The binder covers a largely hydrophobic helical face of Protein yippee-like, from Mesangiospermae, and reaches toward neighbouring strands and loops rich in polar and basic residues. It is a minibinder of 86 residues. Every structure and outcome here is calculated from a prediction of the complex, with nothing measured at the bench.

Target sequence: MNMVKWVVAFMVIEETFGIVCWFCSWQVTLFFLSDLKNSSMADSVGTRLYSCFKCQNHLARHDDIVSKNFQSRSGRAFLFSHVMNIVLGPKQERQLITGLHTIVDVYCNDCGEILGWKYEKAYEESQRYKEGKFILEKYKIAMEN

Starting binder: NNSEVAAGEGAGGEEVIKLLEIQKLEAEIEELIKELKPYVSPAMLQQIIQSLEIVKDFDDIPIQLESLKNLHWFARKLLAIPKRHQ

Here is the predicted structure of the unmutated complex.
Amino acid sequence: MNMVKWVVAFMVIEETFGIVCWFCSWQVTLFFLSDLKNSSMADSVGTRLYSCFKCQNHLARHDDIVSKNFQSRSGRAFLFSHVMNIVLGPKQERQLITGLHTIVDVYCNDCGEILGWKYEKAYEESQRYKEGKFILEKYKIAMEN
Amino acid sequence: NNSEVAAGEGAGGEEVIKLLEIQKLEAEIEELIKELKPYVSPAMLQQIIQSLEIVKDFDDIPIQLESLKNLHWFARKLLAIPKRHQ
């Protein structure tokens, strides 16, 4: 009778050990990928802020992200509905993959670092949702906790 | 210095579907964490929570989606063991 209980306990221990070993191995890969991107460790209660990577000036709230699914030649970029503490450059016409746009460069108000751009006009109807919104390049910003 | 914006198409139908799948997986993992609490050590639970926080911050959508699927699978498998032996 007790032998059946010990066999079941042993099988539970072996099965658990196997998947935990897999998890530990996978977690090493996960931390390696995170270290390449300098990810935040813990999330605090409340709204998270993004700051200029160079001078730590506050630029945007995490809650104002419209989309994380943008990419530039420099890497990933986030579309924000609102940003703060920035200066706008002159209007420029650009032929993007998604069509013709009018944009302005976005600079940090404190240190002058170029951070991304603002969409002033999108000539393709499907792209008009971007108008008045801001791109900040991910590598130019850091999340505050 | 205006790099091209490729992800404008990424906000279309395929990218919306991937975003919804990401949101669903995140929610399911959070529920699994609650269900796991009586069955795993506080240290193991904290490792799962920490892994979720890291994955939520990934920028590469395919990597983020694959990582969420892996974490979801692990949490489900880990929960299934004690449930089978109740």

At the outset, the binder's second and third helices lie along the target from V12 to S34. Each variant carries one or two swaps in the binder and is compared with the incumbent, the best design up to that point.

Variant 1 changes Q to M at position 47, and predicted binding is about the same. In the second helix, methionine keeps glutamine's contact with target F23 and the backbone hydrogen bond to target Q27, but gives up the side-chain bond to Q27. That bond appears dispensable, or is offset by a greasier side chain beside the aromatic ring. The starting design remains the incumbent.

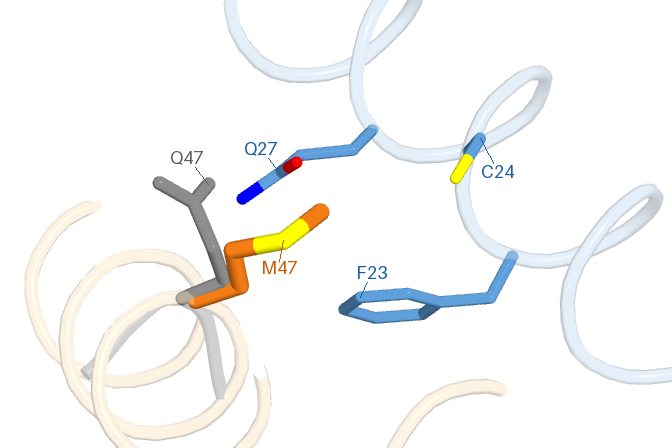
Q to M at position 47 near target F23, C24 and Q27, with the old side chain gray, the new one orange and target residues blue. The close-ups each come from a single predicted structure, whose polar contacts are dashed; a bond that most other predictions lack is treated as absent in the text.

Variant 2 combines N to P at position 1 with N to E at position 2, leaving predicted binding essentially unchanged. The binder's N-terminal loop trades contact with target I114 and a graze of W117 for faint contacts with R73, S74 and R94, while binder Q64 gains a hydrogen bond to target R76. The tip seems only loosely held, and neither swap is kept.

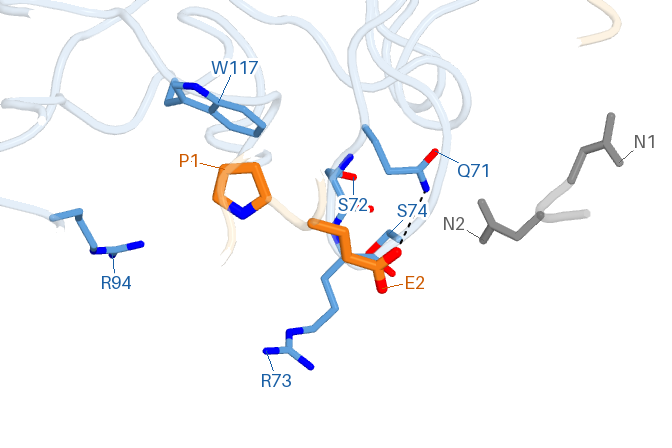
N to P at position 1 and N to E at position 2, overlaid near target R73, S74, R94 and W117.

Variant 3 replaces A with H at position 27 and is predicted to bind more tightly. Alanine in the first helix has no lasting contact, whereas the larger histidine ring reaches target Y129, plausibly a favorable aromatic pairing. Binder V5 also meets target S72 and binder K56 bonds to the backbone of target V66, though binder D59 loses its bond to target R76. This becomes the incumbent.

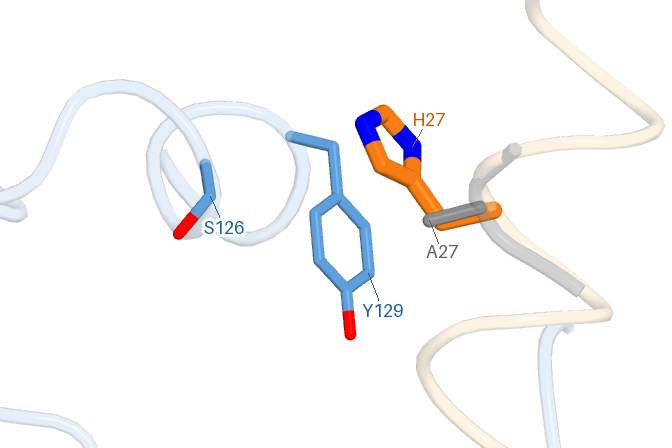
A to H at position 27, overlaid beside target S126 and Y129.

Variant 4 carries Q to R at position 47 and K to N at position 56, and is predicted to bind more weakly. Previously, binder Q47 engages target F23 and Q27, and binder K56 holds target V66. The new complex cannot be placed reliably, so its contacts offer no explanation. A charge beside F23 or a shorter reach toward V66 could be responsible. Both swaps are dropped.

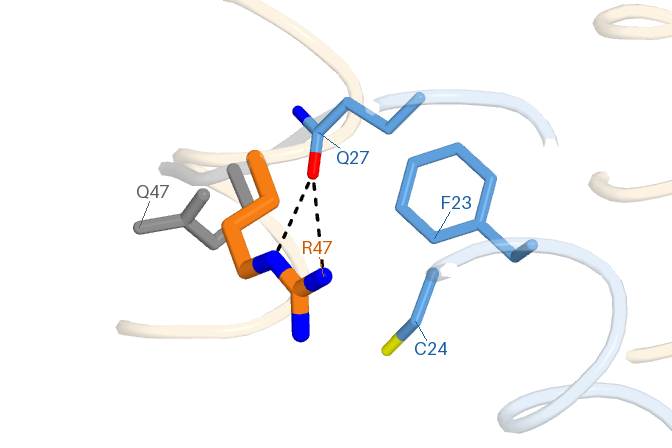
Q to R at position 47, with target F23, C24 and Q27.

With Q to M at position 47 and N to E at position 70, variant 5 is predicted to bind much as the incumbent does. Methionine again stays against target F23 without the side-chain bond to Q27. In the third helix, glutamate retains asparagine's contacts with target W22 and W26 and adds a hydrogen bond to W26, but binder L78 and I81 slip off target I19. Gains and losses may cancel, and the incumbent stands.

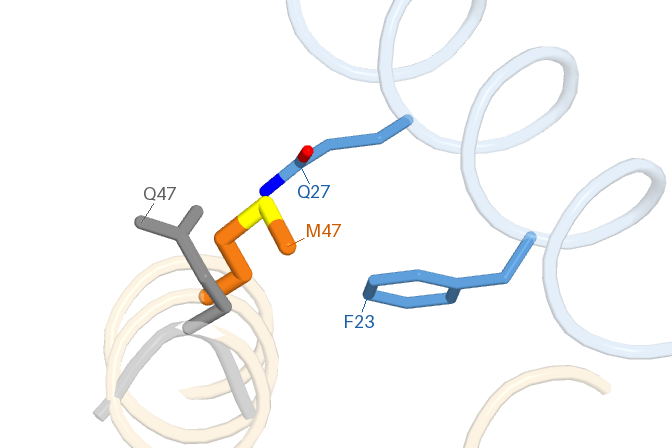
Q to M at position 47, with target F23 and Q27.

Variant 6 swaps N to E at position 1, with no appreciable change in predicted binding. Asparagine only brushes target R73, S74 and E137, while glutamate forms a salt bridge with R73. An ion pair at a mobile chain end probably earns little, because water competes for both charges. The swap is not retained.

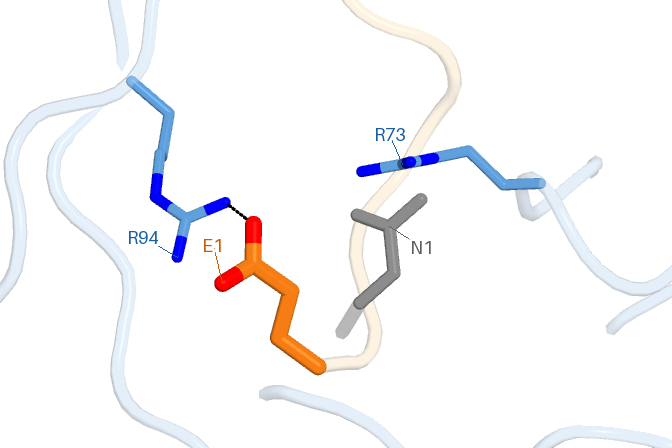
N to E at position 1, with target R73 and R94.

Weaker binding is predicted for variant 7, which pairs N to P at position 2 with Q to F at position 23. Proline loses asparagine's faint contacts. In the first helix, glutamine had touched target N69 and F70 and hydrogen-bonded to the N69 backbone; phenylalanine cannot make that bond and merely grazes N69. The binder shifts, breaking the links from its E26 to target S67 and its H27 to target Y129. Losing the glutamine is a plausible cause, though the proline may contribute. The incumbent is unchanged.

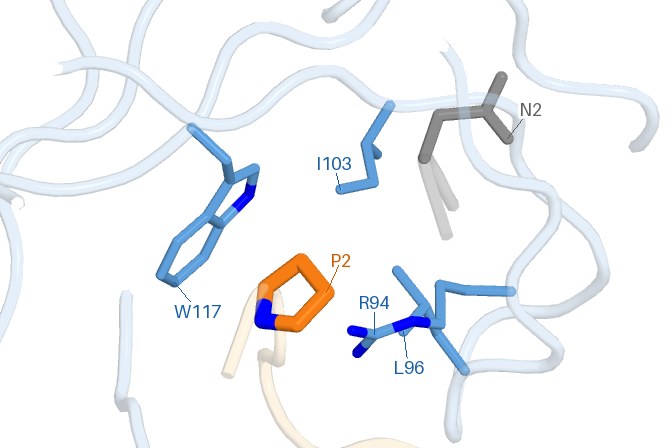
N to P at position 2, overlaid near target R94, L96, I103 and W117.

Variant 8 introduces I to L at position 22 and Q to M at position 47, and is predicted to bind far more tightly. Leucine in the first helix rests against target N69, as isoleucine did, and methionine lies against target F23 and Q27. Binder S51 gains contact with target F23, and binder D57 engages target K37 and K68, while binder E4 loses polar links to target Y119 and K130.

Since methionine made little difference earlier, the gain may come from leucine, which suits helices better than β-branched isoleucine, or from the combination. The local contacts do not explain its size. Both swaps pass into the new incumbent.

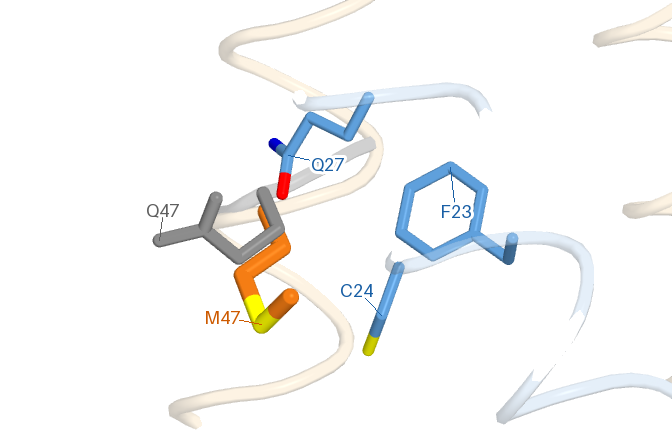
Q to M at position 47, with target F23, C24 and Q27.

Variant 9, with A to P at position 7 and N to L at position 70, is predicted to bind more weakly. Where alanine skimmed target S72, proline meets L96 and I97. Leucine keeps the contacts with target W22 and W26, and binder K56 loses its packing against target V66. The contacts give no clear cause, although proline restricts the loop and leucine removes a polar group near the tryptophans. Neither is carried forward.

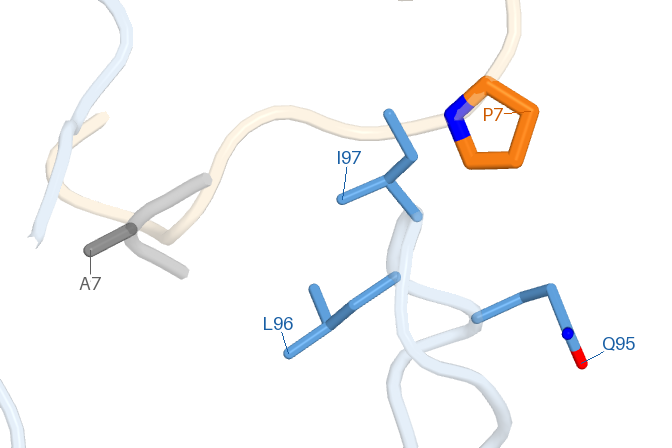
A to P at position 7, overlaid near target Q95, L96 and I97.

Variant 10 makes the swaps A to P at position 6 and E to D at position 26, and predicted binding is much weaker. Loop residue 6 leaves target L96 for R73. In the first helix, glutamate had hydrogen-bonded to target S67 and N69, but aspartate, one carbon shorter, makes only glancing contact with V66 and S67. Insufficient reach is a reasonable explanation, though the proline's share is unknown. The incumbent stays.

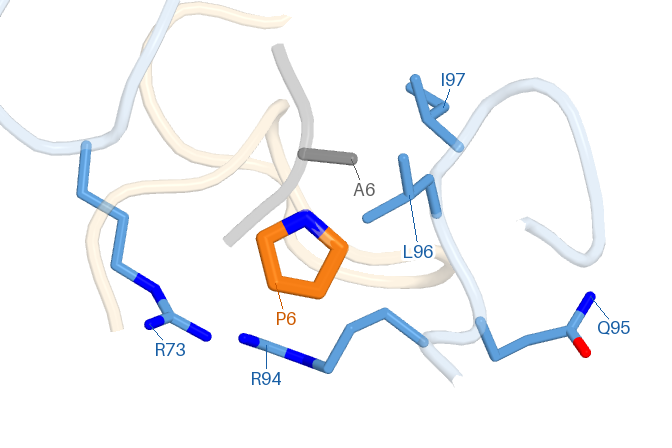
A to P at position 6, overlaid near target R73, R94, Q95, L96 and I97.

Variant 11 changes D to E at position 57 and P to L at position 82, and is predicted to bind more tightly. At the end of the second helix, aspartate formed salt bridges with target K37 and K68; the longer glutamate pairs with R48 and K68 and keeps the hydrogen bond to H62. Leucine lightly touches target V12 and T16, where proline had no stable contact. A better-placed charge, a more regular third helix, or both may account for the gain. The variant takes over as incumbent.

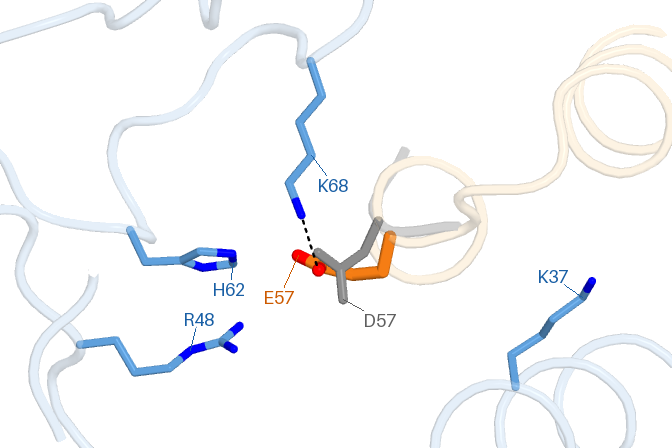
D to E at position 57, with target K37, R48, H62 and K68.

Variant 12 brings together E to W at position 4 and E to K at position 26, and is predicted to bind far more weakly. Binder E4 had lain against target L96 and W117, hydrogen-bonded to T98 and Y119, and paired with K130; tryptophan only grazes R73. Lysine loses glutamate's bonds to target S67 and N69, and the binder moves. Removing both acidic anchors probably explains the drop, but their shares cannot be separated. The swaps are discarded.

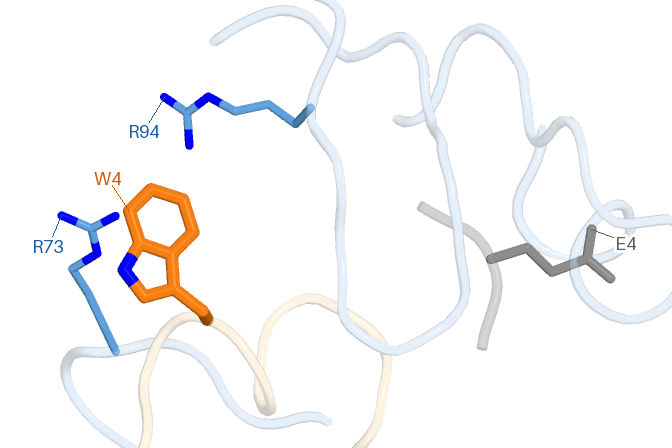
E to W at position 4, overlaid near target R73 and R94.

For variant 13, S to A at position 67 and N to Q at position 70, predicted binding holds roughly level. Residue 67 in the third helix is peripheral to target W26 before and after. Glutamine stays against target W22 and W26 and adds a hydrogen bond to W26, while binder W73, F74 and L78 each lose some packing. As with glutamate here, the added bond comes with no net gain, and the incumbent is retained.

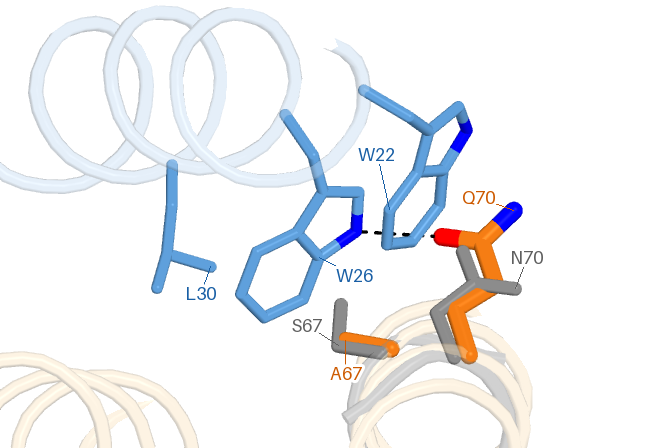
S to A at position 67 and N to Q at position 70, with target W22, W26 and L30.

Variant 14 swaps Q to M at position 64 and is predicted to bind more weakly. Glutamine in the third helix hydrogen-bonds to target N69, which methionine scarcely reaches. The side chains are similar in size, suggesting that the amide is what matters. The incumbent keeps its glutamine.

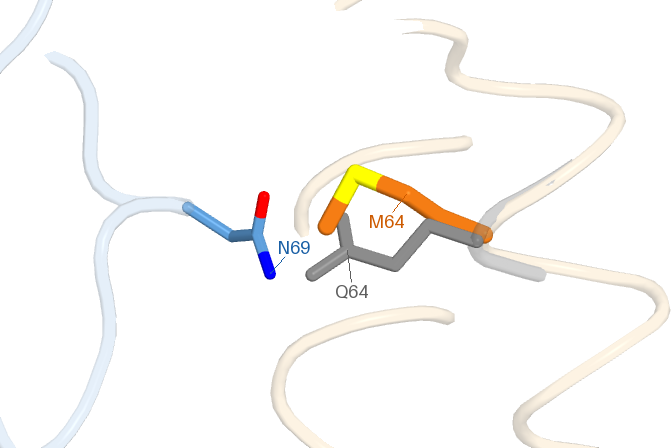
Q to M at position 64, with target N69.

Predicted binding hardly moves in variant 15, E to G at position 30. Glutamate in the first helix only brushes target V66, and glycine makes no persistent contact. This side chain seems to contribute little, and the swap is not adopted.

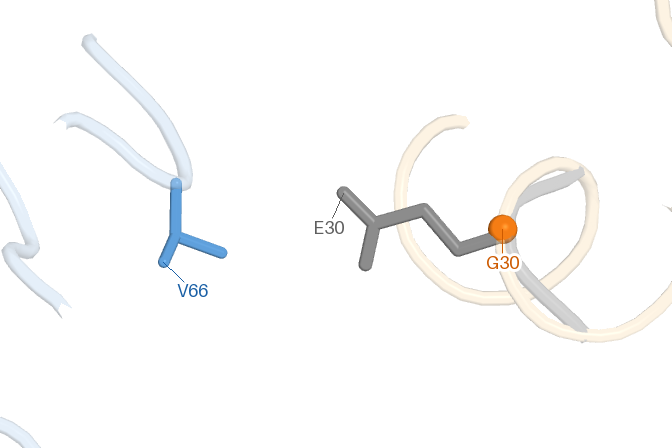
E to G at position 30, with target V66.

Variant 16 changes E to K at position 57 and is predicted to bind more weakly. Lysine still touches target H62 and forms a backbone hydrogen bond to K68, but the salt bridges to R48 and K68 vanish. A positive charge probably suits this basic patch poorly, even though binder D59 now pairs with target K68. The swap is rejected.

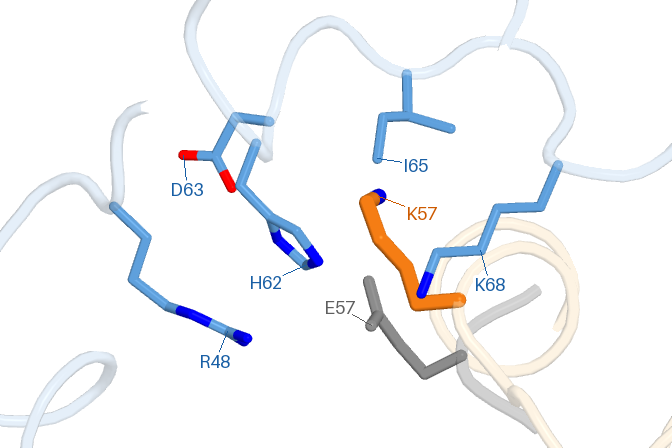
E to K at position 57, with target R48, H62, D63, I65 and K68.

The best design overall is variant 11, which carries L22, H27, M47, E57 and L82. It is predicted to bind far more tightly than the starting design, with a confidently modelled interface.

Final binder: NNSEVAAGEGAGGEEVIKLLELQKLEHEIEELIKELKPYVSPAMLQMIIQSLEIVKEFDDIPIQLESLKNLHWFARKLLAILKRHQ

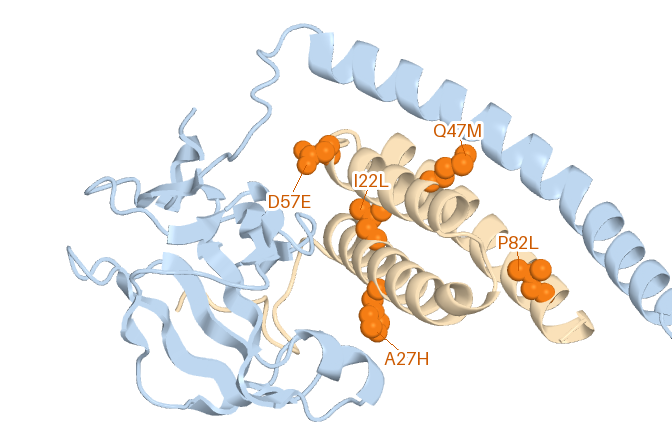
The whole final complex, with the target pale blue, the binder pale orange and side chains that differ from the start as orange spheres.

The predictions favor a hydrophobic core bordered by well-matched polar groups. Binder M44, M47, I54, V55, F58, L71, W73, F74, L78 and I81 cover the target's helical face, notably I19, W22, F23, W26 and L30, although most of these positions are untested. Single swaps support histidine at binder position 27 against target Y129, a hydrogen-bonding amide at 64 for target N69, and an acid at 57 for target R48 and K68. Paired swaps suggest, less firmly, glutamate at binder position 26 and glutamine at 23 for the target's S67 to F70 stretch, glutamate at 4 near target K130, and leucine at 22 and 82.

The binder's extreme N-terminus and position 30 appear tolerant, and position 70 accepts several polar side chains. The computed results argue against a positive charge at 57, against shortening or reversing the charge at 26, and against replacing the polar anchors with hydrophobic groups. Prolines at 6 or 7 and arginine at 47 also call for caution, though each appears only alongside another swap.